Designing a minibinder against Blautia Cmr5

The target is Cmr5, a CRISPR type III-B/RAMP module-associated protein from Blautia.

Target sequence: MKNNEKFQTDVEMVPKALRDQAQTREPEEEAIGLYRKFTTTKQEPVRLAAALRGFFLPEAEDQEKEAYGIYLKSRIRPAVEALIDGDDVEKLEELESLGWLDGKNLDSFIRIARQKQKNAALVWFLHLKKEKNGFKDRDFSL

Starting binder sequence: SDQEAVNILSLAIEEGKSKEEIKEIAREAKEQYGVKSEAVYLLLKAFVGDSDEARRAIKKLAKRNQ

A model of the two together, with the target as the first chain:
């Protein structure tokens, strides 16, 4: 009956809504909450999501951003895969500017983007590969 | 389908095919799969065209997907 569904929905949704309303959504408060989630969660997908959101949040403190960066670098393949899932070329460009996208990983990311049919990311990775090859043999420059 | 053409072109680019080979593969894929995909056009621009236009087109494609 609708009354029973409403009760279960309220049990699931009301704590989230009340937490959102009680918190002002100040950027500093979000940064604190994300870091707490990052450090305490037992679920790797949640830790990854918190790190990706927190790393790009300008209000994250320097030590929090460093911790996020260490984690993201150690988990760079899942991190990039999550960004590919969102077809999030802007964040992918940021990771590339930091030097975190290895040339060997580039081929893997191209295959993942193709497999997931994320065409903006796919085009971006292929364009990046072309730029790396445009002036020298791709692998010979090192 | 459009996605099949994208996949074929992306594989050819990945294999290091020349600009001319990529254009020919794109023509054949267009005929075989009836391709009119913006992504196929953007793949060609990213590989064949200049970098500035390719970057703008990639950003436009990503924005449309968001």
């Amino acid at each position: 009956m609708k009354n029973n569904e409403k009760f279960q929905t309220d049990v699931e949704m009301v704590p989230k809504a009340l937490r959102d309303q009680a918190q002002t959504r100040e950027p500093e408060e979000e940064a604190i909450g994300l870091y707490r989630k990052f450090t305490t969660t037992k679920q790797e997908p949640v830790r990854l999501a918190a790190a990706l959101r927190g790393f790009f949040l300008p209000e994250a403190e320097d030590q929090e951003k460093e911790a996020y960066g260490i984690y993201l670098k150690s988990r760079i393949r899942p991190a990039v895969e999550a960004l590919i899932d969102g077809d999030d070329v802007e964040k992918l460009e940021e990771l590339e500017s930091l030097g975190w996208l290895d040339g060997k990983n580039l081929d893997s990311f191209i295959r993942i983007a193709r497999q997931k049919q994320k065409n903006a990311a796919l085009v971006w990775f292929l364009h990046l590969k072309k730029e790396k090859n445009g002036f020298k043999d791709r692998d010979f420059s090192l | 389908s459009d996605q099949e053409a994208v996949n074929i072109l992306s594989l050819a680019i990945e294999e290091g095919k020349s600009k001319e080979e990529i254009k020919e593969i794109a023509r054949e894929a267009k005929e075989q799969y009836g391709v009119k995909s913006e992504a196929v056009y953007l793949l060609l621009k990213a590989f064949v065209g200049d970098s500035d236009e390719a970057r703008r087109a990639i950003k436009k494609l990503a924005k449309r997907n968001q």

Binding has not been measured, so every structure and outcome here is a model's prediction.

What happens when the starting binder takes E14→Y in helix 1 and L43→I in helix 3?

Result: The calculation has no clear preference, and the starting design remains the current lead. Binder E14 forms a salt bridge with target R114 but lies near the like charge of target D107. Tyrosine instead hydrogen-bonds to D107 and rests against target I110, L126 and K129, while binder N7, S10 and L11 lose their contacts with R114. Position 43 still meets target V123, and binder A54 gains contact with target H127. The gains and losses may cancel.

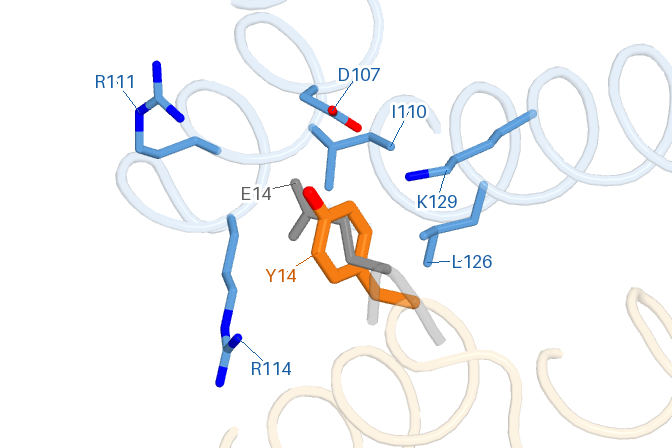
E14→Y near target D107, I110, R114, L126 and K129, with the old side chain gray, the new one orange and target residues blue. These views use one predicted model apiece and draw its polar contacts as dashes; only those that persist from model to model count as bonds in the text.

What about L43→V alone?

Result: This variant is more likely to bind, by the model, and becomes the current lead. Valine keeps the hydrophobic contact with target V123, although the backbone of binder F47 loses its hydrogen bond to target K130. A shorter side chain may fit more comfortably, but the contacts show no clear reason.

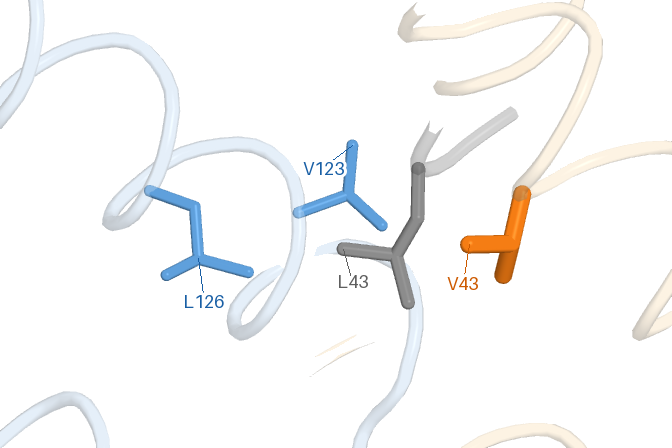
L43→V beside target V123 and L126.

How does A62→V in helix 4 fare?

Result: The calculation disfavors it. Alanine only grazes target D87 and A120. Valine settles against target V89 and A120, but binder N65 stops resting against D87, suggesting that the added bulk disturbs a neighbor.

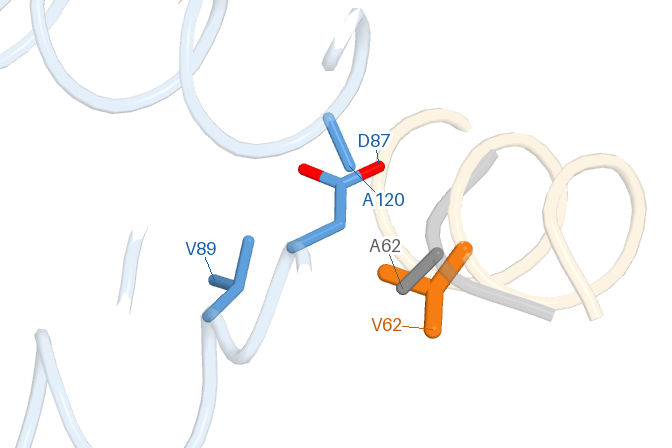
A62→V with target D87, V89 and A120.

Suppose helix 4 takes A54→S and L61→I together?

Result: By the model, the pair is less likely to bind. Serine turns a glancing contact with target H127 into a hydrogen bond, and isoleucine meets target N119 and A120 as leucine does. These contacts do not explain the decline, and neither change is isolated.

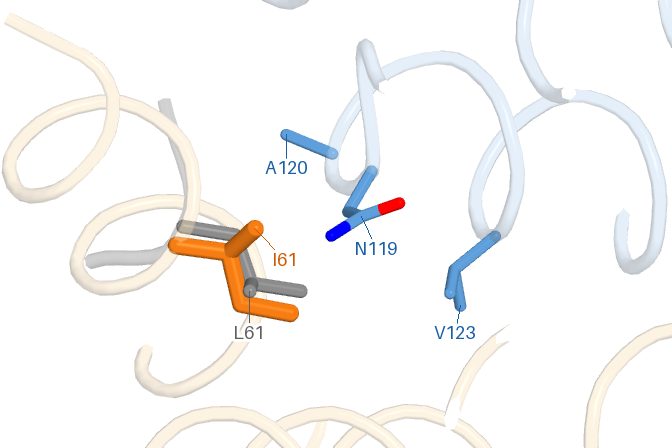
L61→I alongside target N119, A120 and V123.

What follows from R55→Y and N65→R, in the same helix?

Result: The variant is disfavored by the calculation. Binder R55 lies against target L142, whereas tyrosine merely brushes target E93. Arginine at 65 gives up the hydrogen bond to target D87 and finds no lasting partner, despite their opposite charges. Either loss could outweigh a new contact between binder I58 and target H127.

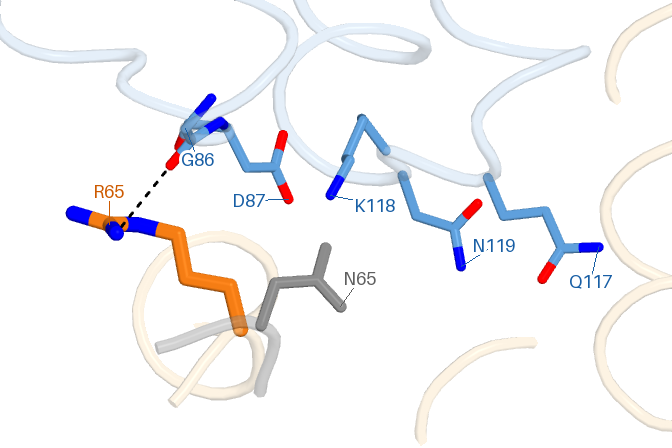
N65→R near target D87, Q117 and N119.

What if V43→L is combined with D52→S in helix 4?

Result: The model makes binding less likely. Leucine still touches target V123, and the backbone bond from binder F47 to target K130 returns, but binder I13 and E14 lose contact with target L126. Position 52 has no stable target contact in either form. This agrees with the earlier preference for valine, though D52→S may contribute.

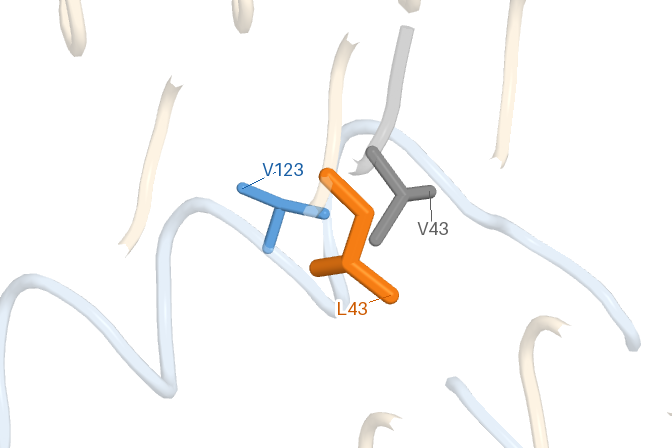
V43→L next to target V123.

How does the binder respond to F47→E in helix 3 with R64→L in helix 4?

Result: The calculation favors this variant, and both changes enter the current lead. Phenylalanine lies against target V123, L126 and H127; glutamate trades that packing for a salt bridge with target K130. Neither residue at 64 engages the target steadily. The charge pair is a plausible source of the gain, but it is not tested alone.

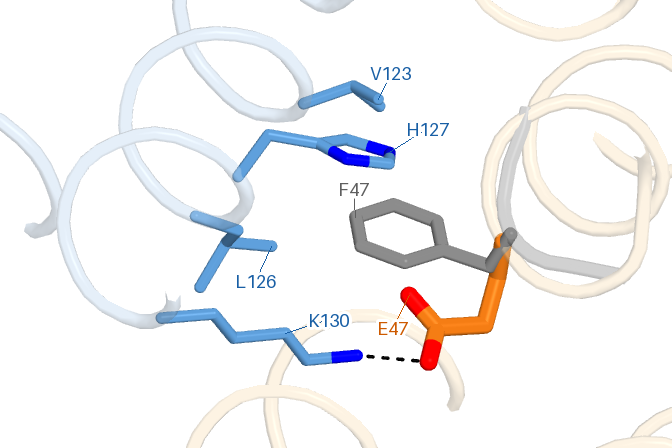
F47→E among target V123, L126, H127 and K130.

What do A46→E in helix 3 and N65→Q do together?

Result: Binding becomes far less likely, by the model. Binder A46 just reaches target V123, and glutamate finds no consistent partner there. The longer glutamine at 65 loses the hydrogen bond to target D87, only skimming it and target N119. Binder E14 also parts from target L126. An unpaired charge beside a hydrophobic patch, the lost bond, or both could be responsible.

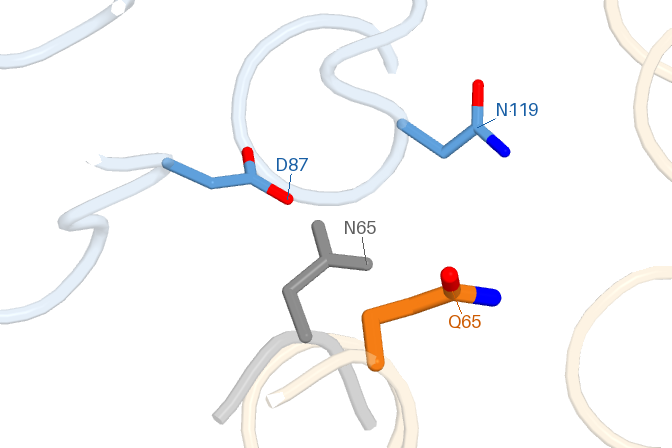
N65→Q near target D87 and N119, with the old binder overlaid on the new pose.

What is the effect of L11→I in helix 1?

Result: The calculation rates it about the same, and leucine stays. Both side chains lie against target R114, so moving the branch point seems to matter little.

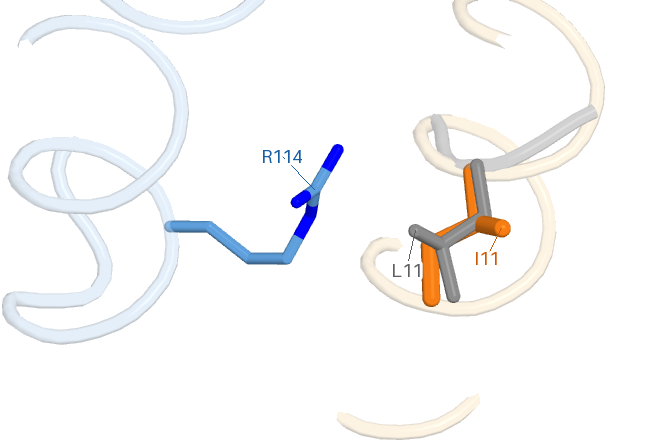
L11→I beside target R114.

And L11→Y?

Result: This variant is about as likely to bind as the current lead, by the model, and is not kept. The ring also rests on target R114, whose long side chain apparently accepts neighbors of several shapes.

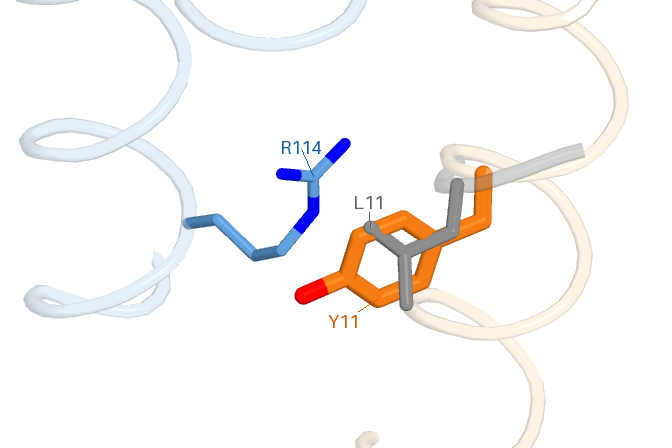
L11→Y beside target R114.

Where do V6→T in helix 1 and N65→T take the design?

Result: The pair is disfavored by the calculation. Binder V6 lightly touches target N119 and L122, while threonine brushes only N119. Threonine at 65 preserves the hydrogen bond to target D87, and binder R55 gains a salt bridge with target E93. The contacts leave the setback unexplained.

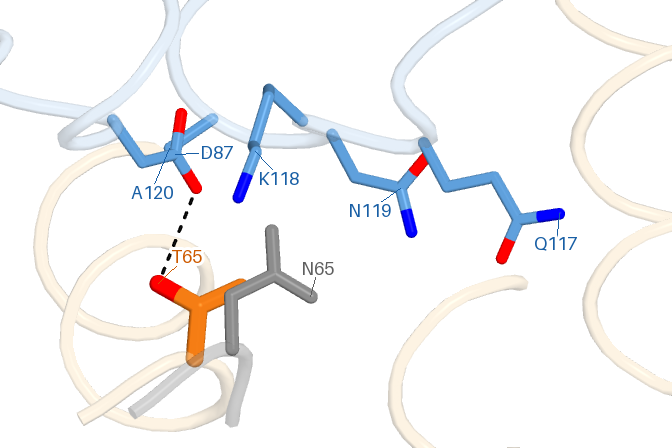
N65→T with target D87, N119 and A120.

What happens with S10→W in helix 1?

Result: The calculation strongly disfavors it. Serine hydrogen-bonds to target R114 and nestles against target L122. With tryptophan, the model cannot place the binder reliably, so no new contacts can be described. The large ring probably does not fit the space serine occupies.

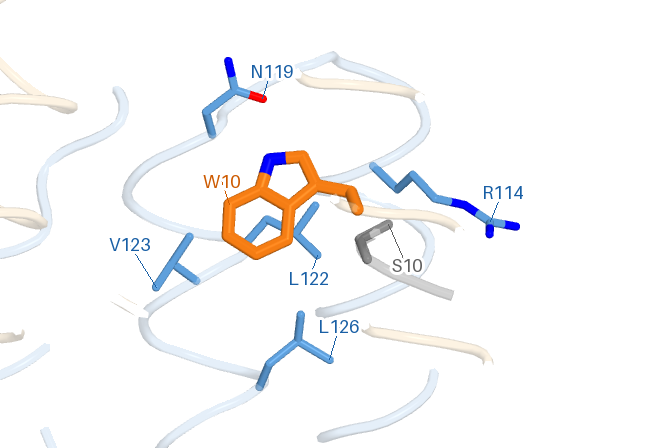
S10→W near target R114, L122 and L126.

How about V6→F together with S10→M?

Result: By the model, this variant is much less likely to bind. Its position on the target is again uncertain. Methionine lacks the hydroxyl that serine offers target R114, and phenylalanine adds bulk where valine skims target N119 and L122. Crowding at 10 would fit the tryptophan result, though either change could contribute.

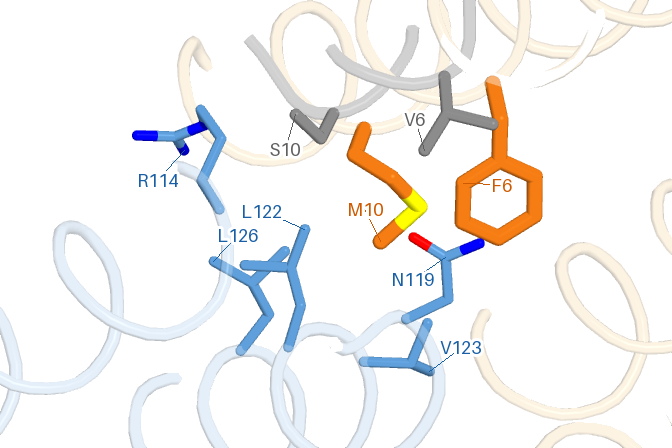
S10→M and V6→F with target R114, N119 and L122.

What comes of pairing S10→D with L11→F?

Result: The variant is heavily disfavored by the calculation. Aspartate still touches target L122 but loses the hydrogen bond to target R114, despite its complementary charge. Phenylalanine maintains contact with R114, while binder N7 loses it and binder L61 leaves target V123. Since position 11 tolerates tyrosine, S10→D is the likelier cause; serine's size and bonding geometry may both matter.

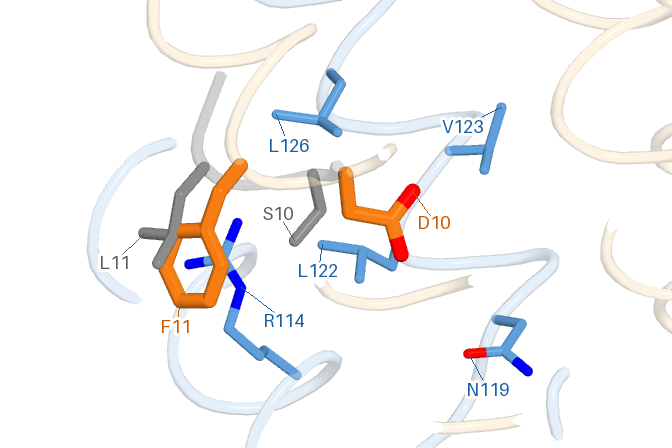
S10→D and L11→F with target R114, L122 and V123.

What does I58→T do in helix 4?

Result: It makes binding less likely, by the model. Isoleucine spans a hydrophobic patch of target V89, A120, V123 and W124. The smaller, polar threonine retains only V89 and A120. That reduced coverage probably costs more than binder A46 recovers by settling against V123.

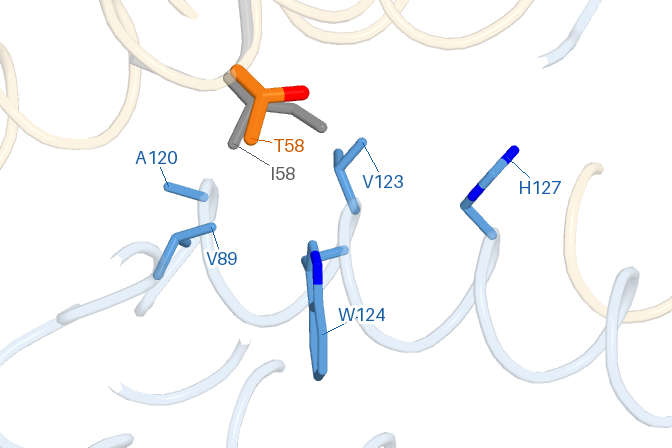
I58→T among target V89, A120, V123 and W124.

How does A54→D compare with the current lead?

Result: The calculation disfavors it by a wide margin. Neither alanine nor aspartate holds a persistent target contact here, so the contacts offer no explanation. An unpartnered negative charge near the interface, or aspartate's poor helix propensity, might be the cost.

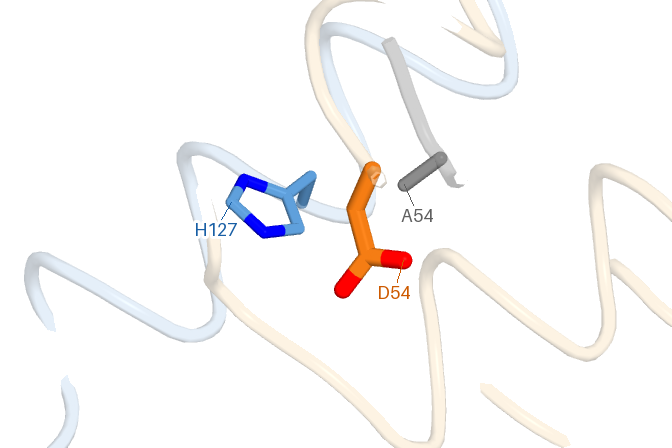
A54→D near target H127.

What about A54→R with N65→S?

Result: This variant is more likely to bind, by the model, and becomes the current lead with both changes. Unlike alanine, arginine lies along target H127 and hydrogen-bonds to it. Serine at 65 keeps the hydrogen bond to target D87 and adds close packing against it. Both could help seat helix 4, and the credit cannot be divided.

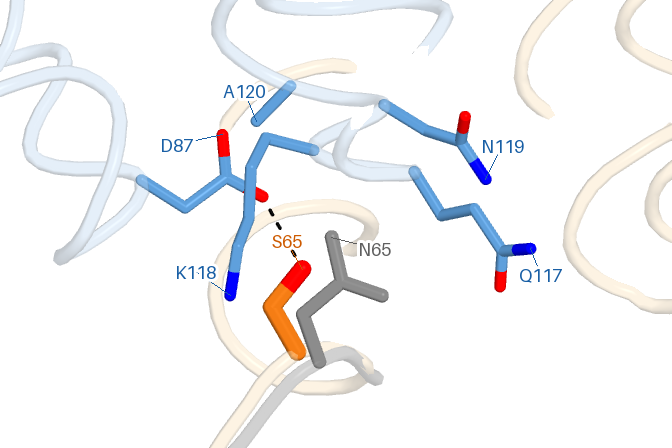
N65→S with target D87, N119 and A120.

Suppose the binder now takes R54→F?

Result: The calculation puts the two roughly level, so arginine stays. Phenylalanine gives up the hydrogen bond but lies against both target H127 and W124. Aromatic packing may compensate for the polar interaction.

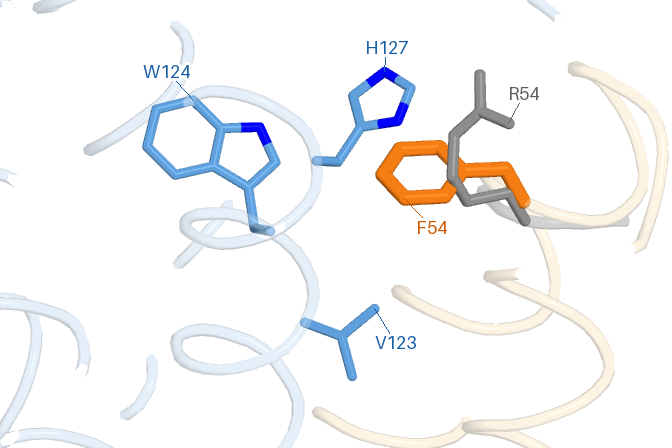
R54→F beside target W124 and H127.

What does A46→K bring to helix 3?

Result: Binding is far less likely, by the model. Where alanine scarcely reaches target V123, lysine presses against V123 and target H127. Added contact need not help: a long, charged side chain may be costly to accommodate here, which would also fit the variant containing A46→E.

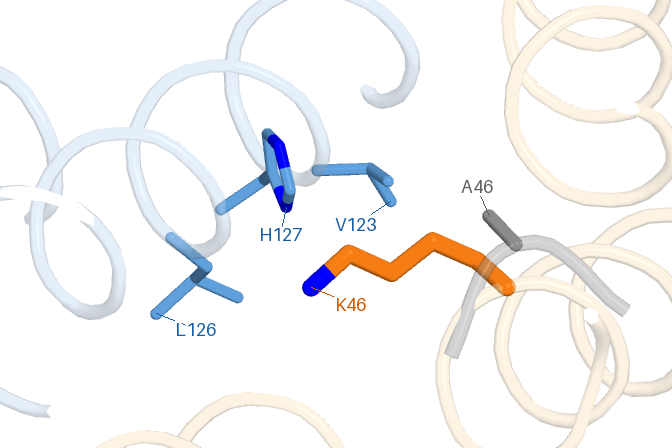
A46→K near target V123, L126 and H127.

The best design overall carries L43→V, F47→E, A54→R, R64→L and N65→S. The calculation strongly favors it over the start and predicts its interface with confidence.

Final binder sequence: SDQEAVNILSLAIEEGKSKEEIKEIAREAKEQYGVKSEAVYLVLKAEVGDSDERRRAIKKLAKLSQ

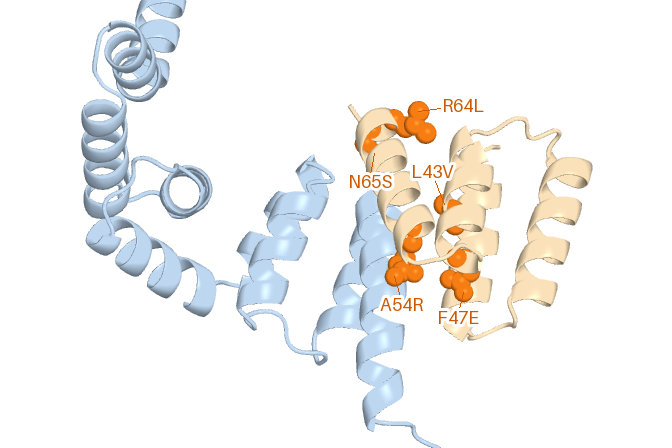
The final complex, with the target pale blue, the binder pale orange and side chains that differ from the start as orange spheres.

What, then, does this target want from a binder? In helix 1, the predictions favor a small serine at 10, bonded to target R114 and tucked against target L122. Binder N7, L11 and E14 also gather around R114, with isoleucine or tyrosine tolerated at 11, while binder Q3 bonds to target N119 and binder I13 meets target L126. In helix 3, they favor valine at 43 against target V123, alanine at 46 and, as part of a paired change, glutamate at 47 opposite target K130.

In helix 4, the favored design covers the hydrophobic surface around target A120 and V123 with I58 and L61, and reaches target H127 with arginine or phenylalanine at 54. Serine or asparagine at 65 bonds to target D87, although that bond alone does not ensure a favorable prediction. The predictions argue against bulk or aspartate at binder position 10, long charged side chains at 46, aspartate at 54, threonine at 58 and valine at 62.